# Fitting an antibody to an archaeal sulfur carrier

The surface this antibody covers is a patch of largely hydrophobic strands, bordered by loops that mix nonpolar residues with glycines, an aspartate and an arginine. It belongs to the molybdopterin synthase sulfur carrier subunit from an unclassified member of the Euryarchaeota.

Target sequence: MRVTVRLMGPYKRAAGIDGDVALDVREPTLGGVLEALAERFPEAGRKLRRSRGKIDPAVWVVLNDAVLRGATPAHAVKDGDRIAFVPIVGGGLR

Starting antibody Fv: VH: EVQLVQSGAEVKKPGASVKVSCKASGYTFTSYIIYWVRQAPGQGLEWIGEILPIVSATNFNEKFKSRATLTVDTSTSTAYLELSSLRSEDTAVYYCARDGGDTYWGQGTLVTVSS VL: DIQMTQSPSSLSASVGDRVTITCKASQNIDDYLAWFQQKPGKAPKGLIRSASTLESGVPSRFSGSGSGTDFTLTISSLQPEDFATYYCQQSGGTSMTFGQGTKVEIK

The predicted pose of the binder on its target:
């Protein structure tokens, strides 16, 4: 399946990209999206994840214009979904 | 200095709508969540929902999802809560607050719903 | 939704006393717990974020501890200006929820 991902701030810089990126994702979850990101952009993928595959709490995850508090790798994703990873400014949850 | 300044008190009849503004200053408006909380007279705090201005992404308490609308105007650094189909139990002080780092709160807006 | 239960609901203490307020989450919220102070007719004021991090300008007599489900706010030496209602707030779930509040009265 195919999704569009937007990276911002340090994740954008680590990926070296200039806009949204389309990804082919095997597993239809946020975990599958993160895996596809890490395959294509290893440094950005590393920055977005904590140990045991958890999503870095210093990032807002946005799915189709909805903020996902408590987002987990198991969260479902569909073909054509739009995902944004937005850094938390001001050093909140580090 | 970070400030959140809210619009003035409102008196509404049941079935009407209200729109409360929250003007932010002293920080990068687009990069912090603004969330909304209400407090009915003599009661505790109840979370309504939130908006991340840079992408206009929202998240709501299910209790309010069908009646609440959260928007922003980035040109004026202002967040808005609109609550429709008002009832007397919606009488409360409504607060905006910034999430991320230190917490800042608006001064509150009293909304009174009465016949 | 994650429920937050504060204890006690109210207390009376003297200036100089050590005050302890507890907050219990219905499920694990790691350290996604904040404490707020609210005086009558005023907006809440942030005290503690991330369970134990003091917000800027908050007196050092305030401290927070805990993780998982059990959290504590401590005022090491109660002052007259600490008369207020205190709320915990979780942000570890899909929504935010507050405890019911603890009213601290100065004897």
């Amino acid at each position: 399946m195919r999704v569009t991902v937007r990276l911002m701030g340090p994740y954008k810089r680590a990926a070296g990209i200039d806009g949204d990126v389309a990804l082919d994702v095997r597993e239809p979850t946020l975990g599958g999206v993160l895996e596809a990101l890490a395959e294509r952009f290893p440094e950005a993928g590393r920055k977005l994840r904590r140990s045991r595959g958890k999503i870095d709490p210093a990032v807002w995850v946005v799915l189709n214009d909805a903020v996902l508090r408590g987002a987990t790798p198991a969260h479902a994703v569909k073909d054509g979904d739009r995902i944004a990873f937005v850094p938390i400014v001001g050093g909140g949850l580090r | 200095e970070v400030q959140l300044v809210q619009s003035g008190a409102e008196v509404k009849k049941p079935g009407a709508s209200v729109k409360v503004s929250c003007k932010a200053s002293g920080y990068t408006f687009t990069s912090y969540i603004i969330y909304w909380v209400r407090q009915a007279p003599g009661q505790g705090l109840e979370w309504i929902g939130e908006i991340l201005p840079i992408v206009s992404a929202t998240n709501f308490n299910e209790k309010f999802k069908s009646r609440a609308t959260l928007t922003v105007d980035t040109s004026t650094s202002t967040a808005y809560l609109e609550l429709s189909s008002l009832r007397s139990e919606d009488t409360a002080v409504y607060y905006c607050a910034r999430d991320g780092g230190d917490t800042y709160w608006g001064q509150g807006t009293l909304v009174t719903v009465s016949s | 939704d994650i429920q937050m239960t504060q204890s006690p609901s109210s207390l009376s203490a003297s200036v100089g006393d050590r005050v302890t307020i507890t907050c219990k989450a219905s499920q694990n919220i790691d350290d996604y717990l904040a404490w707020f102070q609210q005086k009558p007719g005023k907006a809440p004021k942030g005290l503690i974020r991330s369970a134990s991090t003091l917000e800027s300008g908050v007196p050092s007599r305030f401290s927070g501890s805990g993780s998982g489900t059990d959290f504590t706010l401590t005022i090491s030496s109660l002052q007259p200006e600490d008369f207020a209602t205190y709320y915990c707030q979780q942000s570890g779930g899909t929504s935010m929820t507050f405890g019911q509040g603890t009213k601290v009265e100065i004897k």

All structures and outcomes here are computed predictions about the interface, not measurements. Antibody residues are marked heavy or light and numbered sequentially along each chain; the others belong to the target. Each mutant is compared with its parent, the best design so far.

## 1. What does heavy Ala57Phe do?

Result: Predicted binding is far weaker. In CDR-H2, heavy Ala57 nestles against target Val62, Asp65 and Ala66. With phenylalanine, no reliable binding pose emerges, suggesting that this spot has little room beyond a methyl group.

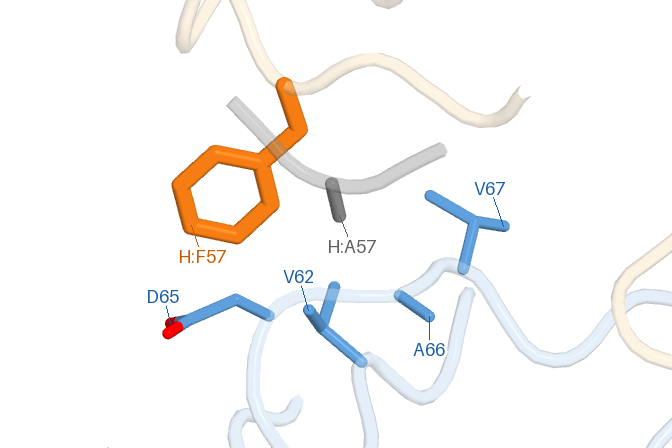
Heavy Ala57Phe near Val62, Asp65, Ala66 and Val67, with the old side chain gray, the new one orange and target residues blue. Dashes in these pictures mark polar contacts in a single prediction; the text counts only contacts that most of the models share.

## 2. How does heavy Ile33Thr fare?

Result: The mutant ranks lower. Heavy Ile33 in CDR-H1 rests on target Trp60, and with threonine the pose becomes uncertain. The smaller, more polar side chain probably covers the indole ring less well.

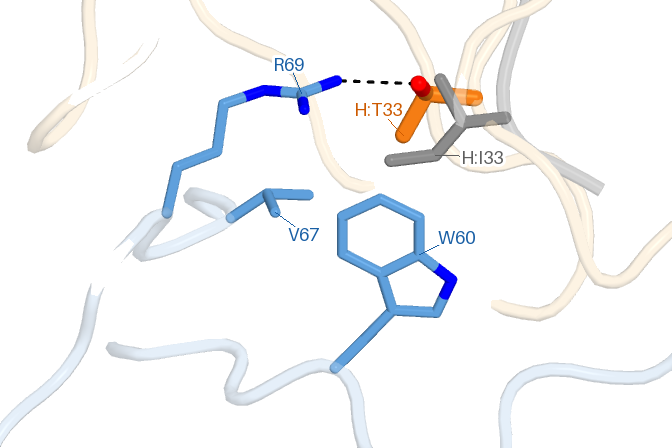
Heavy Ile33Thr beside target Trp60, Val67 and Arg69.

## 3. What happens with heavy Tyr32Lys?

Result: Predicted binding is about the same, and the parent stays. The CDR-H1 tyrosine leans on target Val89, whereas lysine hydrogen-bonds to that residue's backbone. Heavy Asn59 and Gly101 also gain contacts, without a clear net benefit.

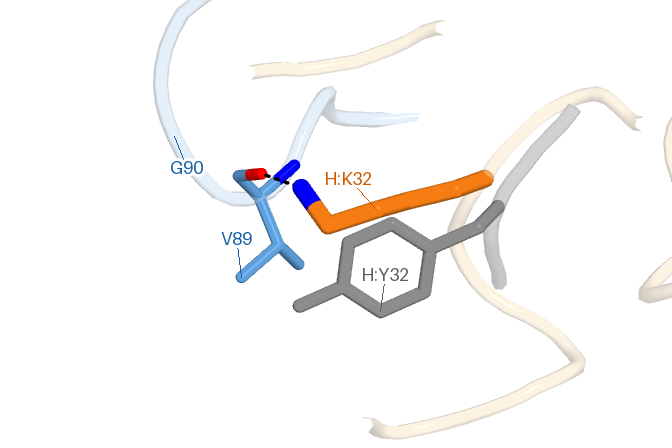
Heavy Tyr32Lys with target Val89 and Gly90.

## 4. What comes of light Met96Tyr?

Result: This change is expected to hurt. Light Met96 in CDR-L3 only grazes target Arg69, yet the mutant cannot be placed with confidence. A rigid ring may crowd the space around the arginine.

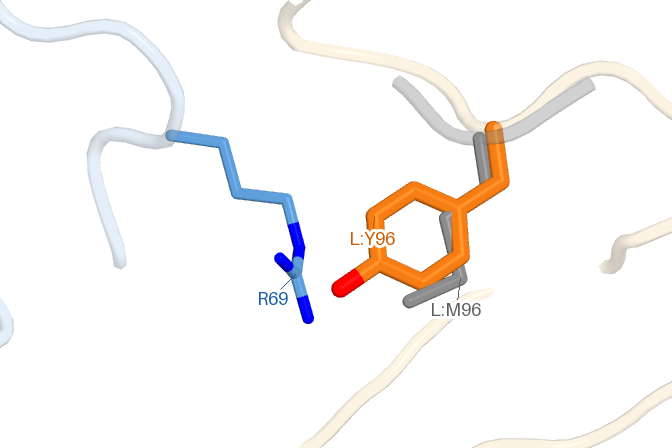
Light Met96Tyr, overlaid on the parent's pose, near target Arg69.

## 5. What do heavy Leu52Glu and Thr58Val do together?

Result: The pair makes a far poorer predicted binder, with no dependable pose. In the parent's CDR-H2, heavy Leu52 lies against target Trp60 and Val86, while heavy Thr58 forms backbone hydrogen bonds with Asp65 and Val67. Burying glutamate's charge on a hydrophobic patch is a plausible cause, though the two changes are not separated.

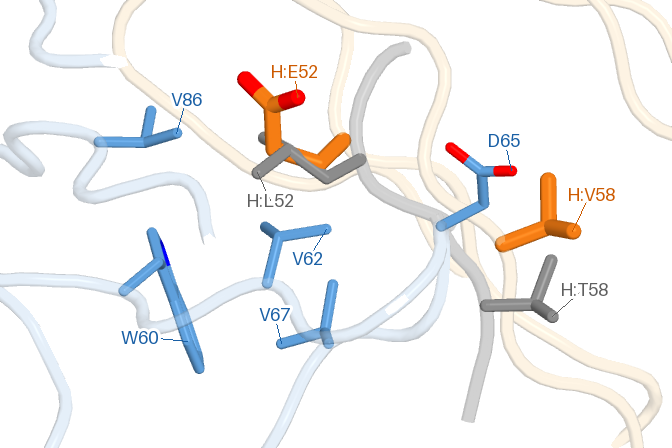
Heavy Leu52Glu and Thr58Val among target Trp60, Val62, Asp65, Val67 and Val86.

## 6. How does heavy Asn59Leu compare?

Result: It ranks about level with the parent and is not kept. Either side chain at this CDR-H2 position merely brushes target Val67 and Arg69. Elsewhere, new contacts with Ile88 and Gly70 may offset the lost hydrogen bond between heavy Thr58 and target Val67.

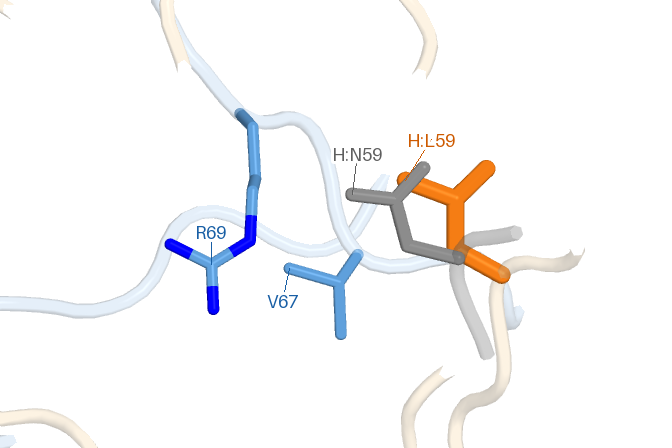
Heavy Asn59Leu next to target Val67 and Arg69.

## 7. What about heavy Tyr32Phe with light Thr94Trp?

Result: Predicted binding is essentially unchanged, so the starting design remains the parent. Heavy Phe32 keeps target Val89 and adds Ile88. In CDR-L3, light Thr94 scarcely reaches Arg69, while tryptophan spreads across Leu63, Ala66, Val67, Leu68 and His75. The contacts do not explain why this wider footprint brings no gain.

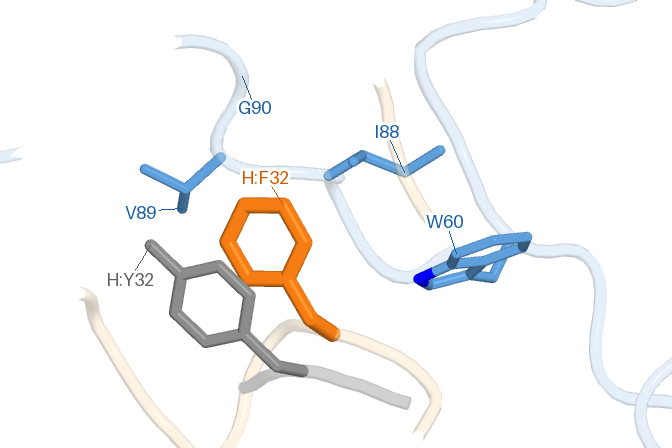
Heavy Tyr32Phe with target Trp60, Ile88, Val89 and Gly90.

## 8. What does light Thr94Tyr do?

Result: The mutant is a better predicted binder and becomes the parent. Tyrosine replaces threonine's faint contact with packing along target Ala66, Val67 and Leu68. Heavy Leu52 also reaches Val67, whose backbone now hydrogen-bonds to heavy Asn59 instead of heavy Thr58. Covering this nonpolar stretch probably helps, although the tryptophan mutant suggests that coverage alone is not enough.

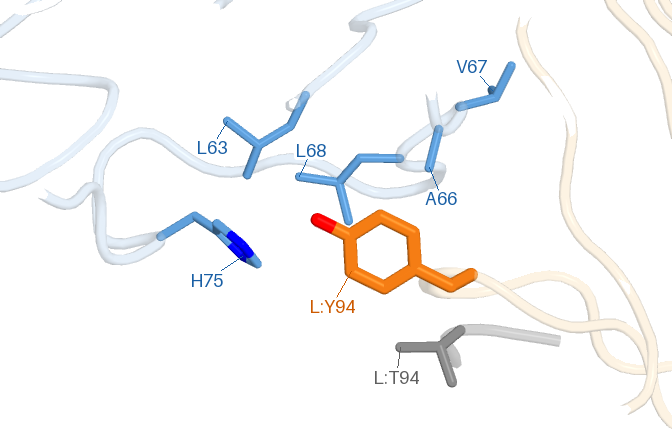
Light Thr94Tyr near target Leu63, Ala66, Val67, Leu68 and His75, with the old binder overlaid on the new pose.

## 9. How do heavy Asp99Leu and light Asp31Asn fare?

Result: Together they rank lower. Heavy Asp99 in CDR-H3 forms a salt bridge with target Arg69; leucine finds no lasting contact, and the pose shifts. Light position 31 has no consistent contact in either form, so the lost charge pair is the likelier cause.

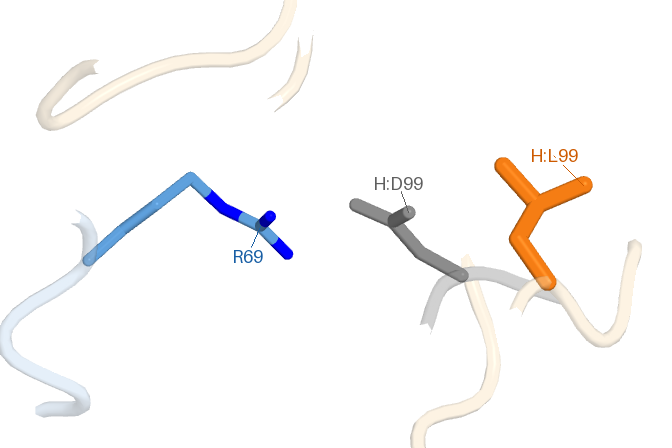
Heavy Asp99Leu beside target Arg69.

## 10. What happens with heavy Ala57Thr and light Gly93Tyr?

Result: Predicted binding is weaker. Heavy Thr57 retains target Val62 and Asp65 but loses Ala66. In CDR-L3, light Tyr93 gives up glycine's backbone hydrogen bond with Arg69. Either loss could matter, and the first would fit a cramped site at heavy position 57.

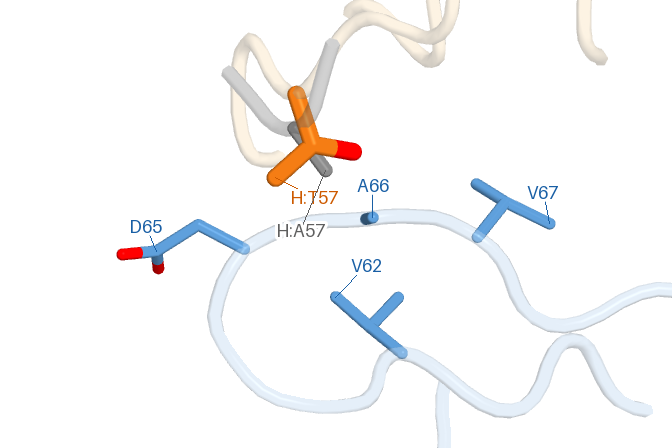
Heavy Ala57Thr among target Val62, Asp65, Ala66 and Val67.

## 11. What comes of heavy Leu52Val?

Result: The mutant ranks far lower. Leucine spans target Trp60, Val67 and Val86, whereas valine yields no trustworthy pose. Valine is also hydrophobic but shorter, so this position appears to need reach as well as a nonpolar surface.

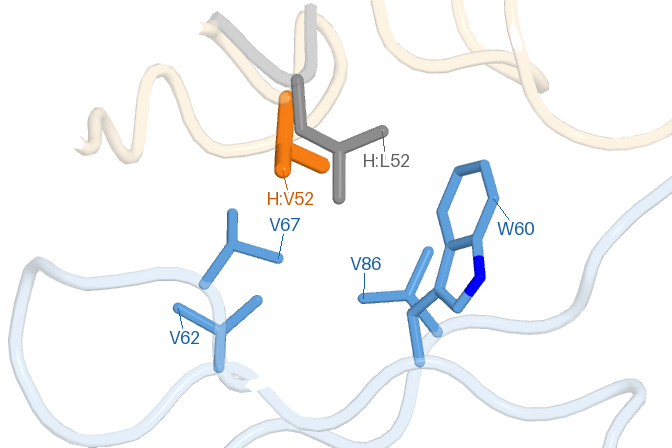
Heavy Leu52Val with target Trp60, Val62, Val67 and Val86.

## 12. What do light Tyr32Asn and Gly93Phe do together?

Result: Predicted binding is stronger, and both changes carry forward. In CDR-L1, asparagine largely gives up tyrosine's contact with target Gly70. Light Phe93 preserves the backbone hydrogen bond with Arg69 that the earlier tyrosine mutant lost, and light Ser91 now presses against that arginine. A snugger fit around Arg69 may explain the gain, but neither change can be credited alone.

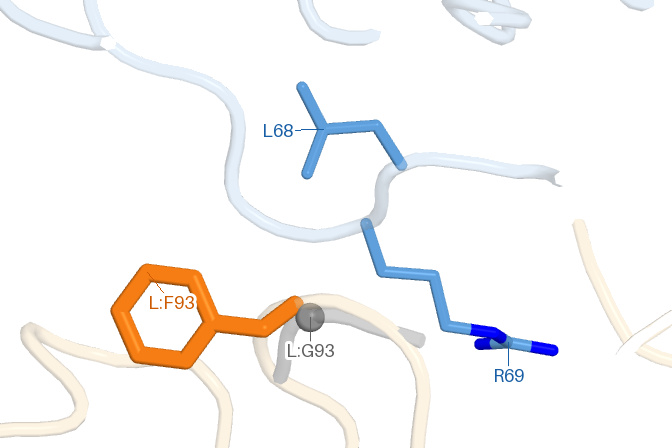
Light Gly93Phe near target Leu68 and Arg69.

## 13. How does heavy Val55Ile compare?

Result: It is a poorer predicted binder. Heavy Val55 in CDR-H2 skims target Arg6, Met8, Val62 and Val86, while isoleucine sits more firmly on Met8 and Val62. The contacts offer no clear reason for the decline.

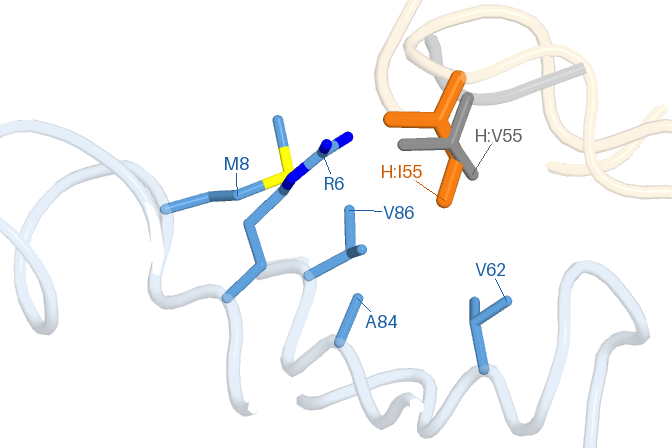
Heavy Val55Ile among target Arg6, Met8, Val62, Ala84 and Val86.

## 14. What about heavy Ser31Arg with light Tyr94His?

Result: The combination is expected to hurt. In CDR-H1, arginine still meets target Val89 but loses heavy Ser31's hydrogen bond to Trp60. Light His94 trades packing on Ala66, Val67 and Leu68 for a backbone hydrogen bond with Arg69. Both losses may contribute.

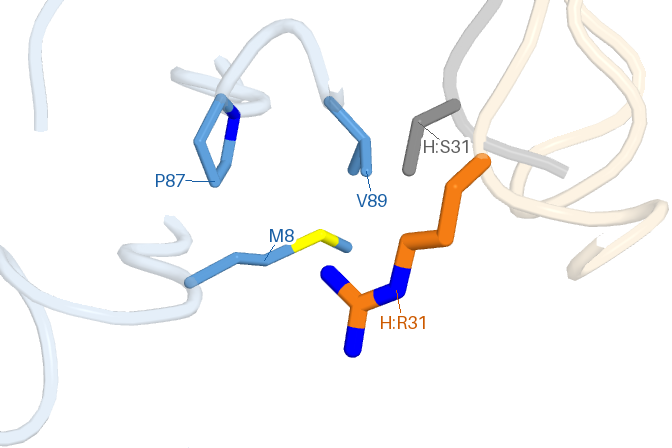
Heavy Ser31Arg with target Met8, Pro87 and Val89.

## 15. What does heavy Glu50Ile do?

Result: Predicted binding is much weaker. Heavy Glu50 in CDR-H2 forms a salt bridge with target Arg69, and isoleucine leaves the pose unresolved. As with the heavy Asp99Leu mutant, the likely cost is depriving the arginine of an acidic partner.

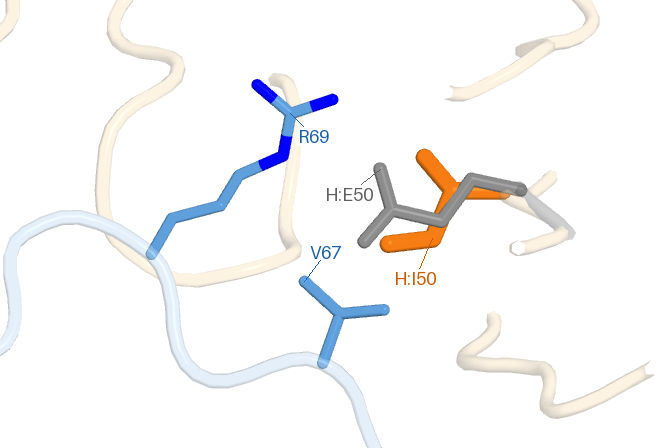
Heavy Glu50Ile, overlaid on the parent's pose, near target Val67 and Arg69.

## 16. How does light Gly92Leu fare?

Result: The mutant ranks far higher, and the change is kept. Glycine in CDR-L3 hardly meets target Arg69, whereas leucine settles against Gly70. Neighboring light Phe93 also gains packing on Leu68 and His75, so leucine may both add contact and steady the loop.

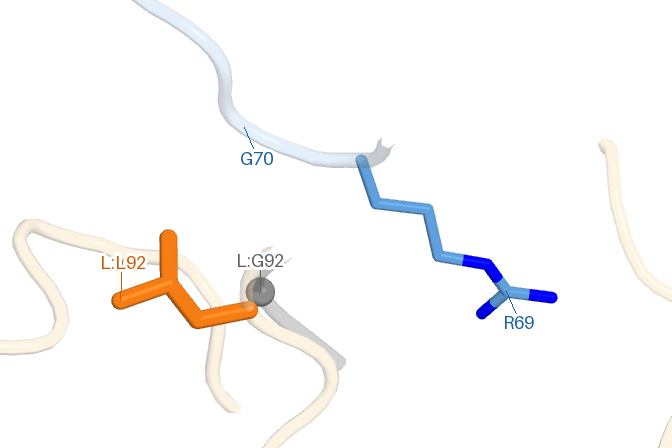
Light Gly92Leu beside target Arg69 and Gly70.

## What this target wants from a binder

The best design combines light Tyr32Asn, Gly92Leu, Gly93Phe and Thr94Tyr with the original heavy chain. It is a far better predicted binder than the start, and its interface is modelled with confidence.

Final sequence: VH: EVQLVQSGAEVKKPGASVKVSCKASGYTFTSYIIYWVRQAPGQGLEWIGEILPIVSATNFNEKFKSRATLTVDTSTSTAYLELSSLRSEDTAVYYCARDGGDTYWGQGTLVTVSS VL: DIQMTQSPSSLSASVGDRVTITCKASQNIDDNLAWFQQKPGKAPKGLIRSASTLESGVPSRFSGSGSGTDFTLTISSLQPEDFATYYCQQSLFYSMTFGQGTKVEIK

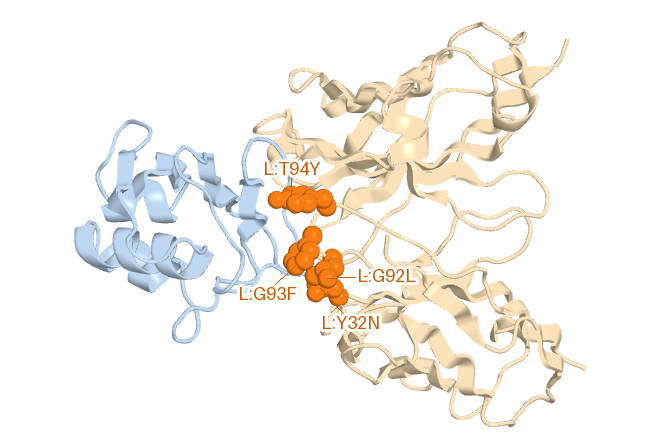
The final complex, with the target pale blue, the binder pale orange and changed side chains as orange spheres.

The predictions favor acidic side chains at heavy positions 50 and 99, paired with target Arg69. Over the strands they favor closely sized nonpolar residues: heavy Ile33 and Leu52 on Trp60, heavy Val55 by Met8, and the small heavy Ala57 against Val62, Asp65 and Ala66.

Along the target loop from Ala66 to His75, they favor larger hydrophobic side chains in CDR-L3: light Leu92 on Gly70 and light Tyr94 along Ala66 to Leu68. Between them sits light Phe93, whose own contribution is not isolated.

Heavy positions 32 and 59 appear tolerant. The changes to avoid, according to the predictions, are removing either acid, shortening heavy Ile33 or Leu52 or making them polar, and adding bulk at heavy positions 55 and 57 or light position 96.